We started with a minibinder of 70 residues, three helices modelled against a largely helical face of its target, a DUF4298 domain-containing protein from Facklamia.

The target sequence: MNKIDHFIGMEKNYLSVDQSVNQLMEQLDAFQAQQEKIAKLINYYGSPEWYEHLEMEKEELLPNDSTRAVLGEDYAYETLGNLRQCAIQMLELSTHIFKIY

The starting binder: SPSARYRAKLAAAPGGSDDALKEVLIEIVEDLIDFLKTVFMSPDAHIFKGDDEIHSKIDEAEANVEKQKQ

This is the structural model for those sequences.
Amino acid sequence: MNKIDHFIGMEKNYLSVDQSVNQLMEQLDAFQAQQEKIAKLINYYGSPEWYEHLEMEKEELLPNDSTRAVLGEDYAYETLGNLRQCAIQMLELSTHIFKIY
Amino acid sequence: SPSARYRAKLAAAPGGSDDALKEVLIEIVEDLIDFLKTVFMSPDAHIFKGDDEIHSKIDEAEANVEKQKQ
Repeated sequence: MNKIDHFIGMEKNYLSVDQSVNQLMEQLDAFQAQQEKIAKLINYYGSPEWYEHLEMEKEELLPNDSTRAVLGEDYAYETLGNLRQCAIQMLELSTHIFKIY
Repeated sequence: SPSARYRAKLAAAPGGSDDALKEVLIEIVEDLIDFLKTVFMSPDAHIFKGDDEIHSKIDEAEANVEKQKQ
């Protein structure tokens, strides 16, 4: 292996890291922009209003042309569980990064 | 946007200073902790009310970032 091959490898590595960091930053900004929607979903799921809407679905009072995944027995629960695991991972990564610097 | 604010702060601090990088990292983690407190620890977050694990991890992260500021 020669010095030119090592340089080529380092340039490819840099380009890959740069792309990954930029993509992550864009997704984190987009996620933080969802803060109000996330808080509303957490407050709504399993609330008295959520159960009232579930009863309305059983009585066929909700529009047929609307999706209603939020009333699904497991759907919102799984999304909120995934959010919880994502939060744990972000906290653990931040701790790890402090050790590097 | 948060990422634009962090980039502007780094651009204002010349030369890749360790102090500037650490200061921005602390700010990012504080913003993350504030966000997670709003999401998981508010009185309205009833499905997470008894979730000792997520509450403990948020509290631990907050203690760690306060330690980094000293």

The binder's second helix laid hydrophobic side chains along the target. Its first helix met target Met25 and Asp29, while a loop and the third helix gathered around target Arg84. All structures and binding outcomes here were computed, and none was measured. Each design edited the best binder so far, which we'll call the reference.

Predicted binding with Ala8 to Arg, Val24 to Ala and Val39 to Ile was preserved, and the reference stayed. The first two positions made no steady target contact, and Ile39 rested on target Ile38 as valine had.

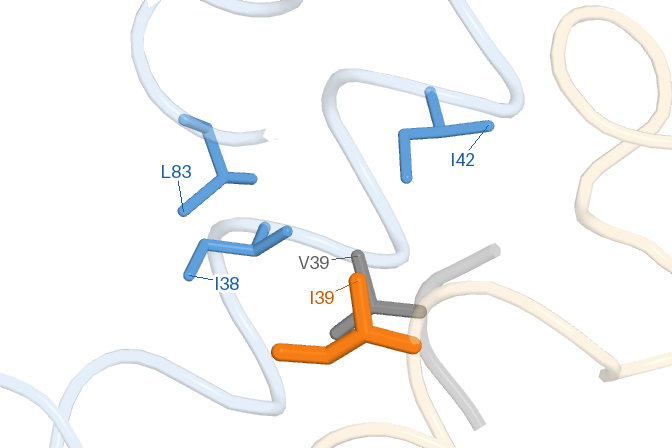
Val39 to Ile near target Ile38, Ile42 and Leu83, with the old side chain gray, the new orange and target residues blue. Here and below, any dashes link polar atoms that lie close in one sampled model; some don't hold up in repeat predictions, and the text doesn't count them.

According to the prediction, the design with Ile33 to Val, Asp44 to Gly, Ile54 to Leu and Gln68 to Lys bound better than the reference. Lys68 added a hydrogen bond to the backbone of target Phe98. The other edited positions loosened their contacts, but binder Ala45 gained a backbone hydrogen bond to target Asn43. Either bond may have helped, and all four edits entered the reference.

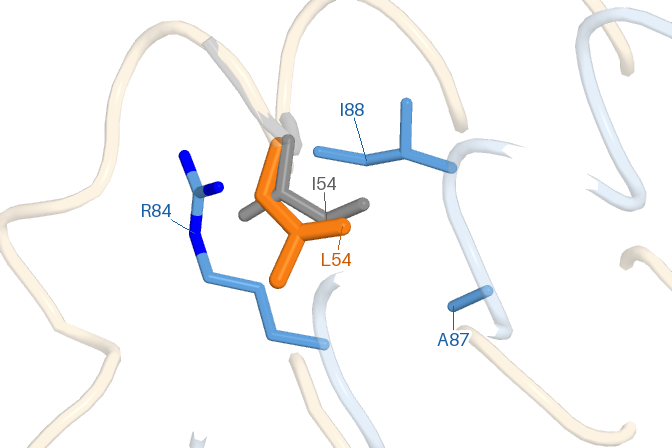
Ile54 to Leu beside target Arg84, Ala87 and Ile88.

With Lys22 to Glu, Leu32 to Gln, Phe35 to Met and Thr38 to Val included, the binder was expected to underperform the reference. Gln32 gained a hydrogen bond to target Ser94, but burying a polar amide, or losing the ring beside target Phe31, may have cost more.

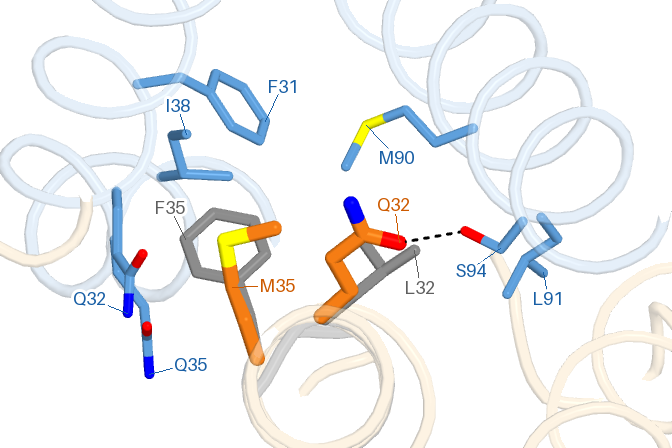
Phe35 to Met and Leu32 to Gln near target Phe31, Gln35, Met90 and Ser94.

Modelled binding under Val29 to Ile, Phe35 to Ile, Ala45 to Val and Lys68 to Gln was greatly impaired. Ile35 no longer reached target Phe31, and Gln68 gave up the hydrogen bond to target Phe98. Both losses plausibly mattered.

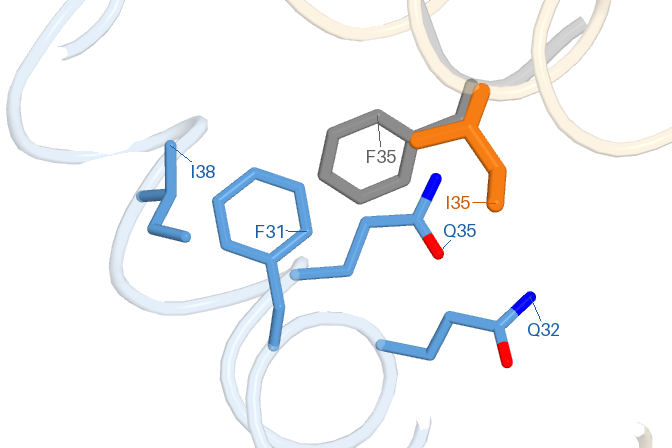
Phe35 to Ile beside target Phe31, Gln32 and Gln35.

In the prediction, the design with Ser3 to Pro, Phe40 to Tyr, Ala45 to Leu and Lys57 to Arg bound far worse. It could not be placed reliably, so we could only infer why. Proline lacks the hydroxyl and backbone NH that serine offered target Asp29, and tyrosine brought a hydroxyl toward a hydrophobic patch.

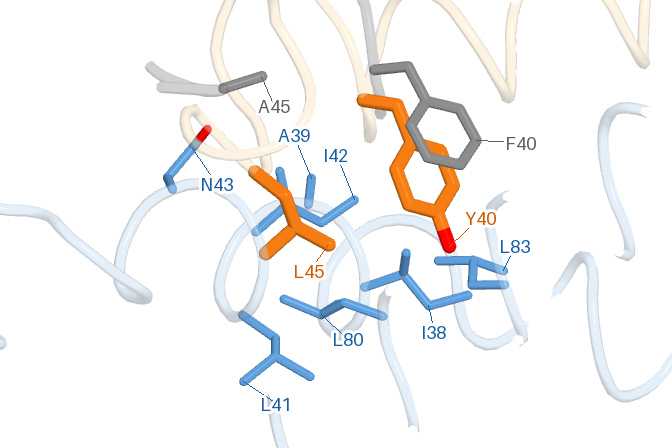
Phe40 to Tyr and Ala45 to Leu, overlaid on the earlier pose, near target Ile42, Asn43 and Leu83.

Carrying Ser3 to Asp, Val39 to Leu and Ile47 to Met, the binder was predicted to fall behind the reference. Leu39 and Met47 kept the old contacts, but position 3 let go of target Met25 and Asp29, probably because the two aspartates repelled each other.

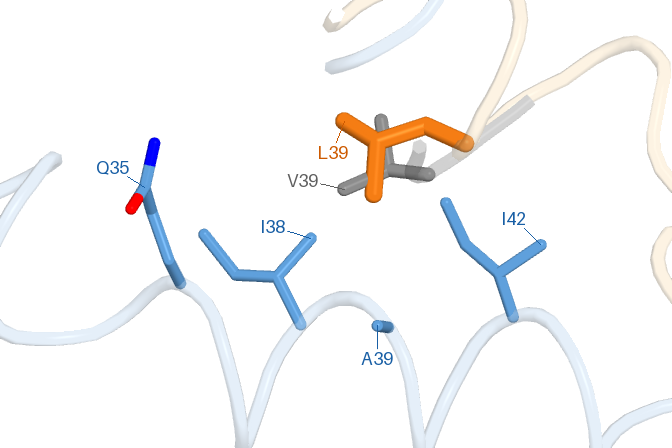
Val39 to Leu beside target Ile38, Ala39 and Ile42.

Computed binding under Gly44 to Tyr, Ile58 to Asp and Lys68 to Gln dropped sharply, and no dependable pose emerged. Binder Ile58 had only grazed target Leu91, so a charge there may have disturbed the binder's own packing.

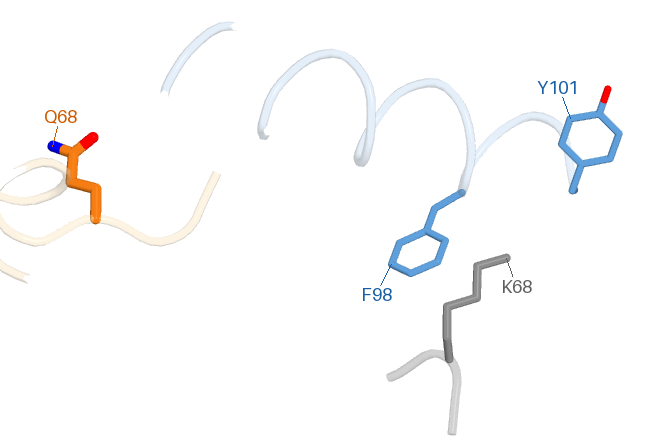
Lys68 to Gln, overlaid on the earlier pose, near target Phe98 and Tyr101.

The design with Leu32 to Ile, Phe35 to Tyr and Glu53 to Ser was predicted to bind about as well as the reference, which we kept. Tyr35 held the ring's contacts and hydrogen-bonded to the backbone of target Phe31, perhaps offsetting looser packing at position 32 and the lost salt bridge from Glu53 to target Arg84.

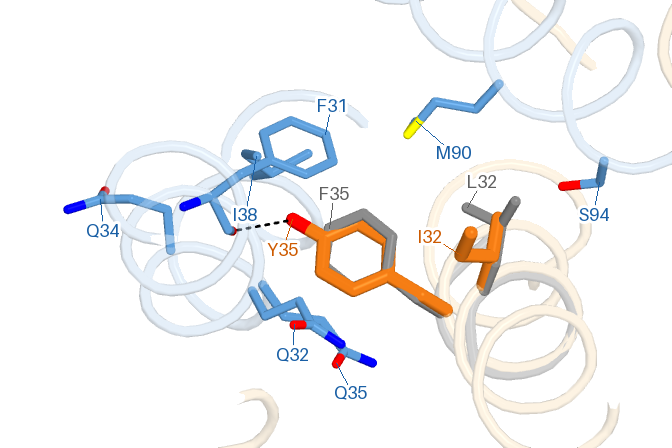
Phe35 to Tyr and Leu32 to Ile near target Phe31, Gln35 and Met90.

With Ser3 to Lys, Leu25 to Phe, Phe48 to Gln and Lys68 to Met, the binder was expected to trail far behind. Its placement was uncertain. Phe48 had nestled against target Ile42, Leu80 and Arg84, where a polar glutamine probably made a poor substitute.

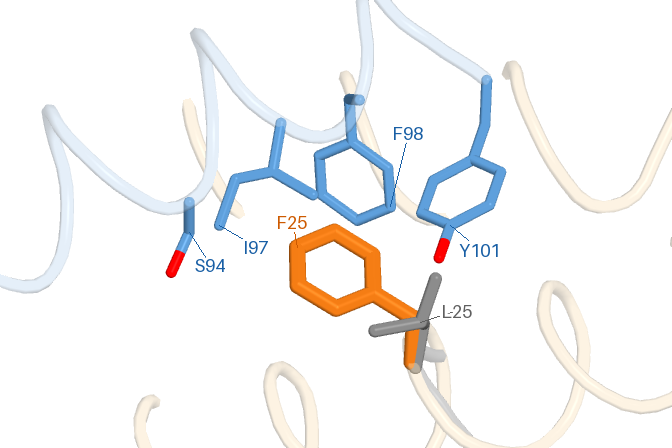
Leu25 to Phe near target Ile97, Phe98 and Tyr101.

Predicted binding under Leu36 to Phe, Ala45 to Asn, Ile47 to Leu and Ile58 to Asp was severely impaired. There were no trustworthy contacts to read, though suspicion fell again on the charge at position 58.

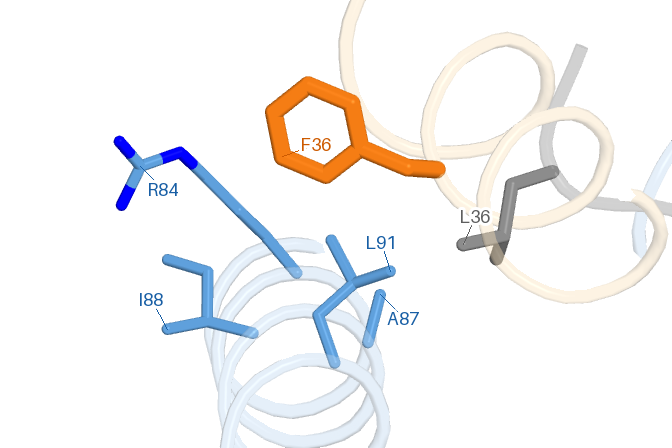
Leu36 to Phe near target Ala87, Ile88 and Leu91.

As modelled, the design with Leu25 to Glu, Leu36 to Lys and Ile47 to Asn bound far worse, with no settled pose. Three hydrophobic contact residues had become charged or polar, and burying them against partners such as target Ile97, Leu91 and Leu80 was probably too costly.

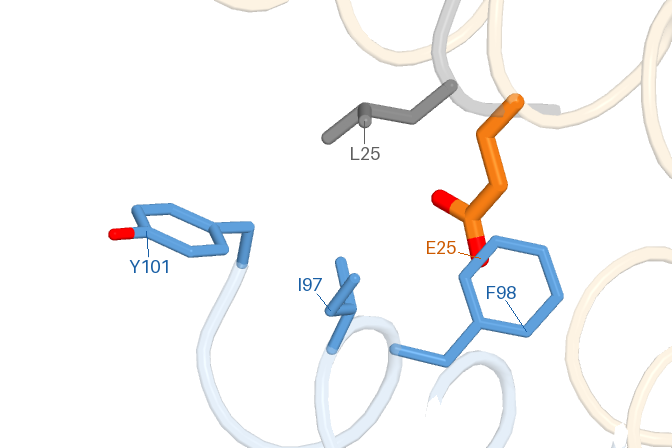
Leu25 to Glu, overlaid on the earlier pose, near target Ile97, Phe98 and Tyr101.

Given Ser3 to Asn, Arg7 to Ser, Phe48 to Leu and Leu54 to Arg, the binder was predicted to fall far short. No convincing complex formed. The first helix may have lost its hold on target Met25, and Arg54 may have been repelled by target Arg84.

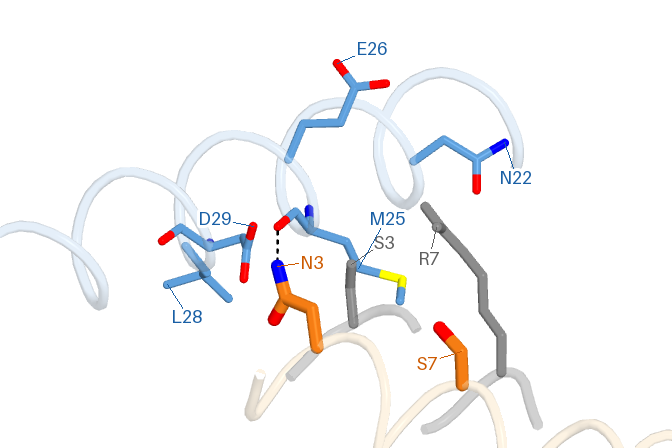
Ser3 to Asn and Arg7 to Ser near target Met25 and Asp29.

Expected binding under Arg7 to Met, Phe40 to Trp, Ala45 to Gln and Glu53 to Trp was much weaker, and the pose was unresolved. Phe40 had fitted among target Ile42, Leu83, Arg84 and Ala87, a space possibly too tight for tryptophan.

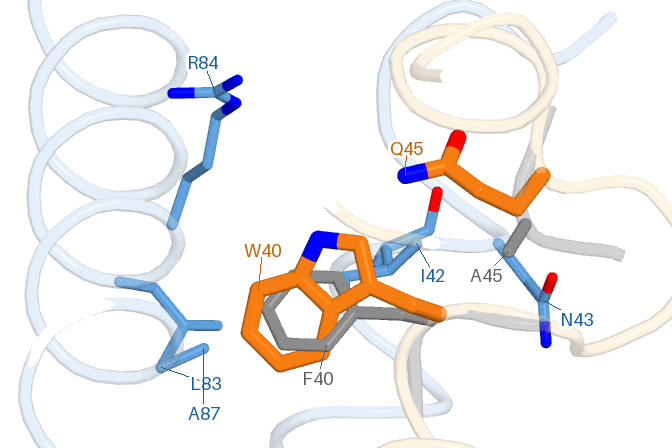
Phe40 to Trp and Ala45 to Gln near target Ile42, Asn43 and Leu83.

By prediction, the design with Ser3 to Asn, Arg7 to Gln, Phe40 to Leu and Lys57 to Ala bound far worse. Of the ring's partners, Leu40 retained only target Leu83. The hydrogen bonds to target Asp29 and the salt bridge to target Glu92 also went, so the blame was probably shared.

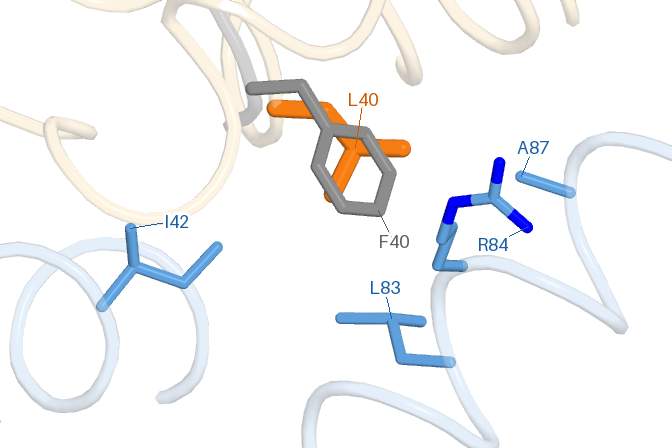
Phe40 to Leu among target Ile42, Leu83, Arg84 and Ala87.

With Phe35 to Tyr, Gly44 to Ala and Ile47 to Val included, the binder was expected to track the reference closely, and did not replace it. Tyr35 again bonded to the backbone of target Phe31, while binder Ala45 lost its bond to target Asn43.

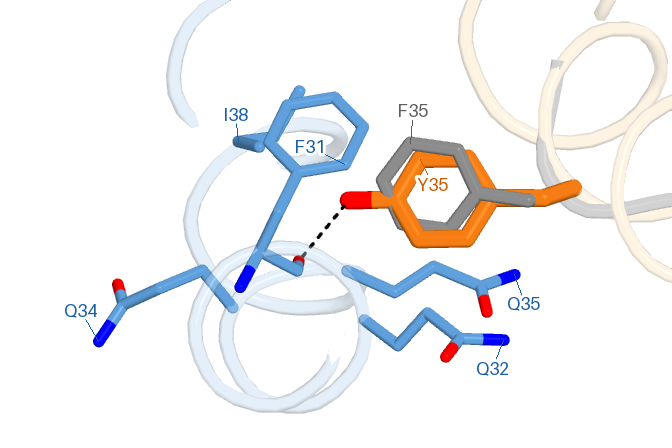
Phe35 to Tyr beside target Phe31, Gln32 and Gln35.

Modelled binding under Val39 to Tyr, Gly44 to Gln and Lys68 to Trp was impaired. Tyr39 lost contact with target Ile38 and Ile42, seemingly too large for valine's place. Trp68 reached target Thr95 but forfeited the hydrogen bond to target Phe98.

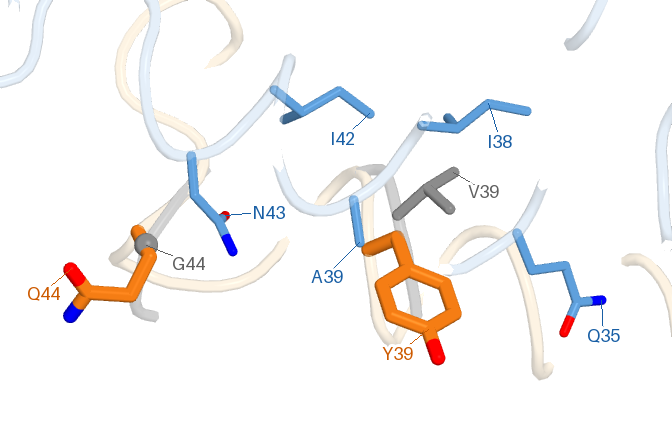
Val39 to Tyr and Gly44 to Gln near target Ile38, Ala39 and Asn43.

According to the prediction, the design with Leu25 to Ile, Ala61 to Val and Asn64 to Gln bound better. Ile25 added contact with target Phe98, Val61 settled against target Leu91, and the longer Gln64 hydrogen-bonded to target Thr95. These modest edits apparently closed gaps along one target helix, and all three joined the reference.

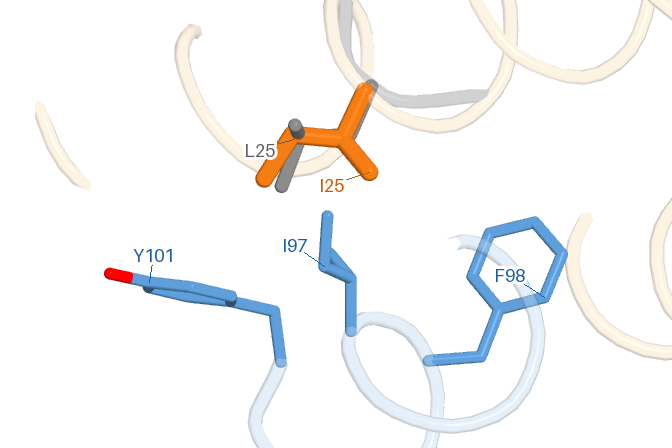
Leu25 to Ile beside target Ile97, Phe98 and Tyr101.

Carrying Leu36 to Thr, Gly44 to Ala, Ile47 to Leu and Lys68 to Leu, the binder was predicted to lag far behind this new reference. The smaller, more polar Thr36 only brushed target Ala87 and Leu91, and leucine could not replace lysine's hydrogen bond to target Phe98. Either loss could have contributed.

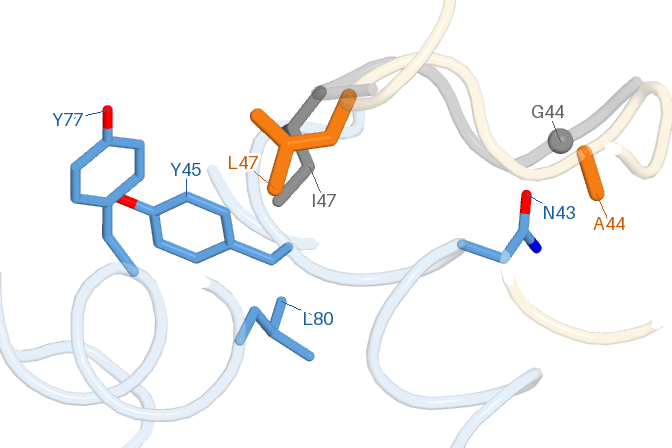
Ile47 to Leu and Gly44 to Ala near target Asn43, Tyr45, Tyr77 and Leu80.

Computed binding under Val29 to Ala, Leu36 to Phe, Ile47 to Phe and Glu53 to Pro was about unchanged, so the reference stood. Phe36 added contact with target Met90 and Phe47 with target Tyr77, perhaps balancing the lost salt bridge to target Arg84. Phe36 alone was therefore unlikely to explain the earlier collapse of a design containing it.

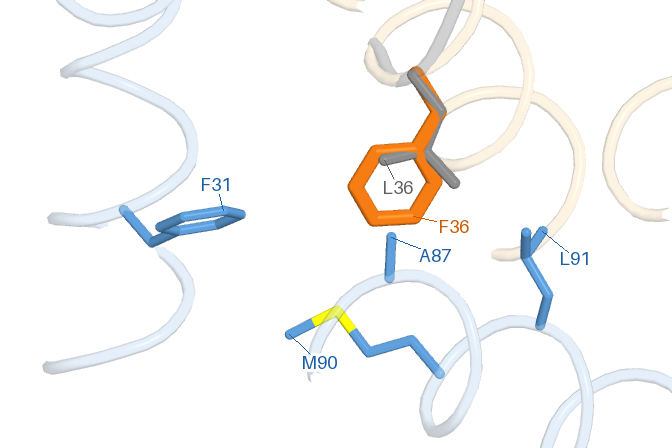
Leu36 to Phe beside target Ala87, Met90 and Leu91.

The best design overall combined Leu25 to Ile, Ile33 to Val, Asp44 to Gly, Ile54 to Leu, Ala61 to Val, Asn64 to Gln and Gln68 to Lys. It was predicted to bind far better than the start, with a confidently modelled interface.

Its sequence: SPSARYRAKLAAAPGGSDDALKEVIIEIVEDLVDFLKTVFMSPGAHIFKGDDELHSKIDEVEAQVEKKKQ

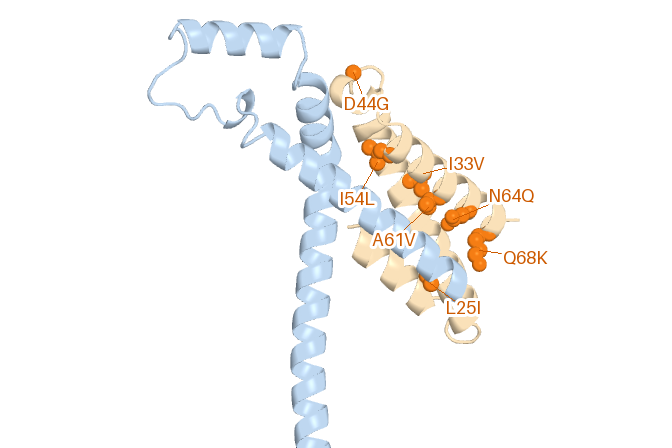
The final complex, with the target pale blue, the binder pale orange and side chains that differ from the start as orange spheres.

So what did this target want? Edits always came in groups, so preferences at single positions remained inferences. The predictions favored a hydrophobic stripe on the binder: isoleucine or leucine at 25, phenylalanine or tyrosine at 35, leucine or phenylalanine at 36, valine or isoleucine at 39, and phenylalanine at 40 and 48, with Val61 alongside. Around it they favored hydrogen bonds, from Ser3 to target Asp29, Gln64 to target Thr95, and Lys68 to the backbone of target Phe98. Binder position 47 accepted several hydrophobic shapes, and Glu53 appeared replaceable. They disfavored designs that put a charge at 25, 36 or 58, changed Phe40 or Phe48, or gave up Ser3 or Lys68.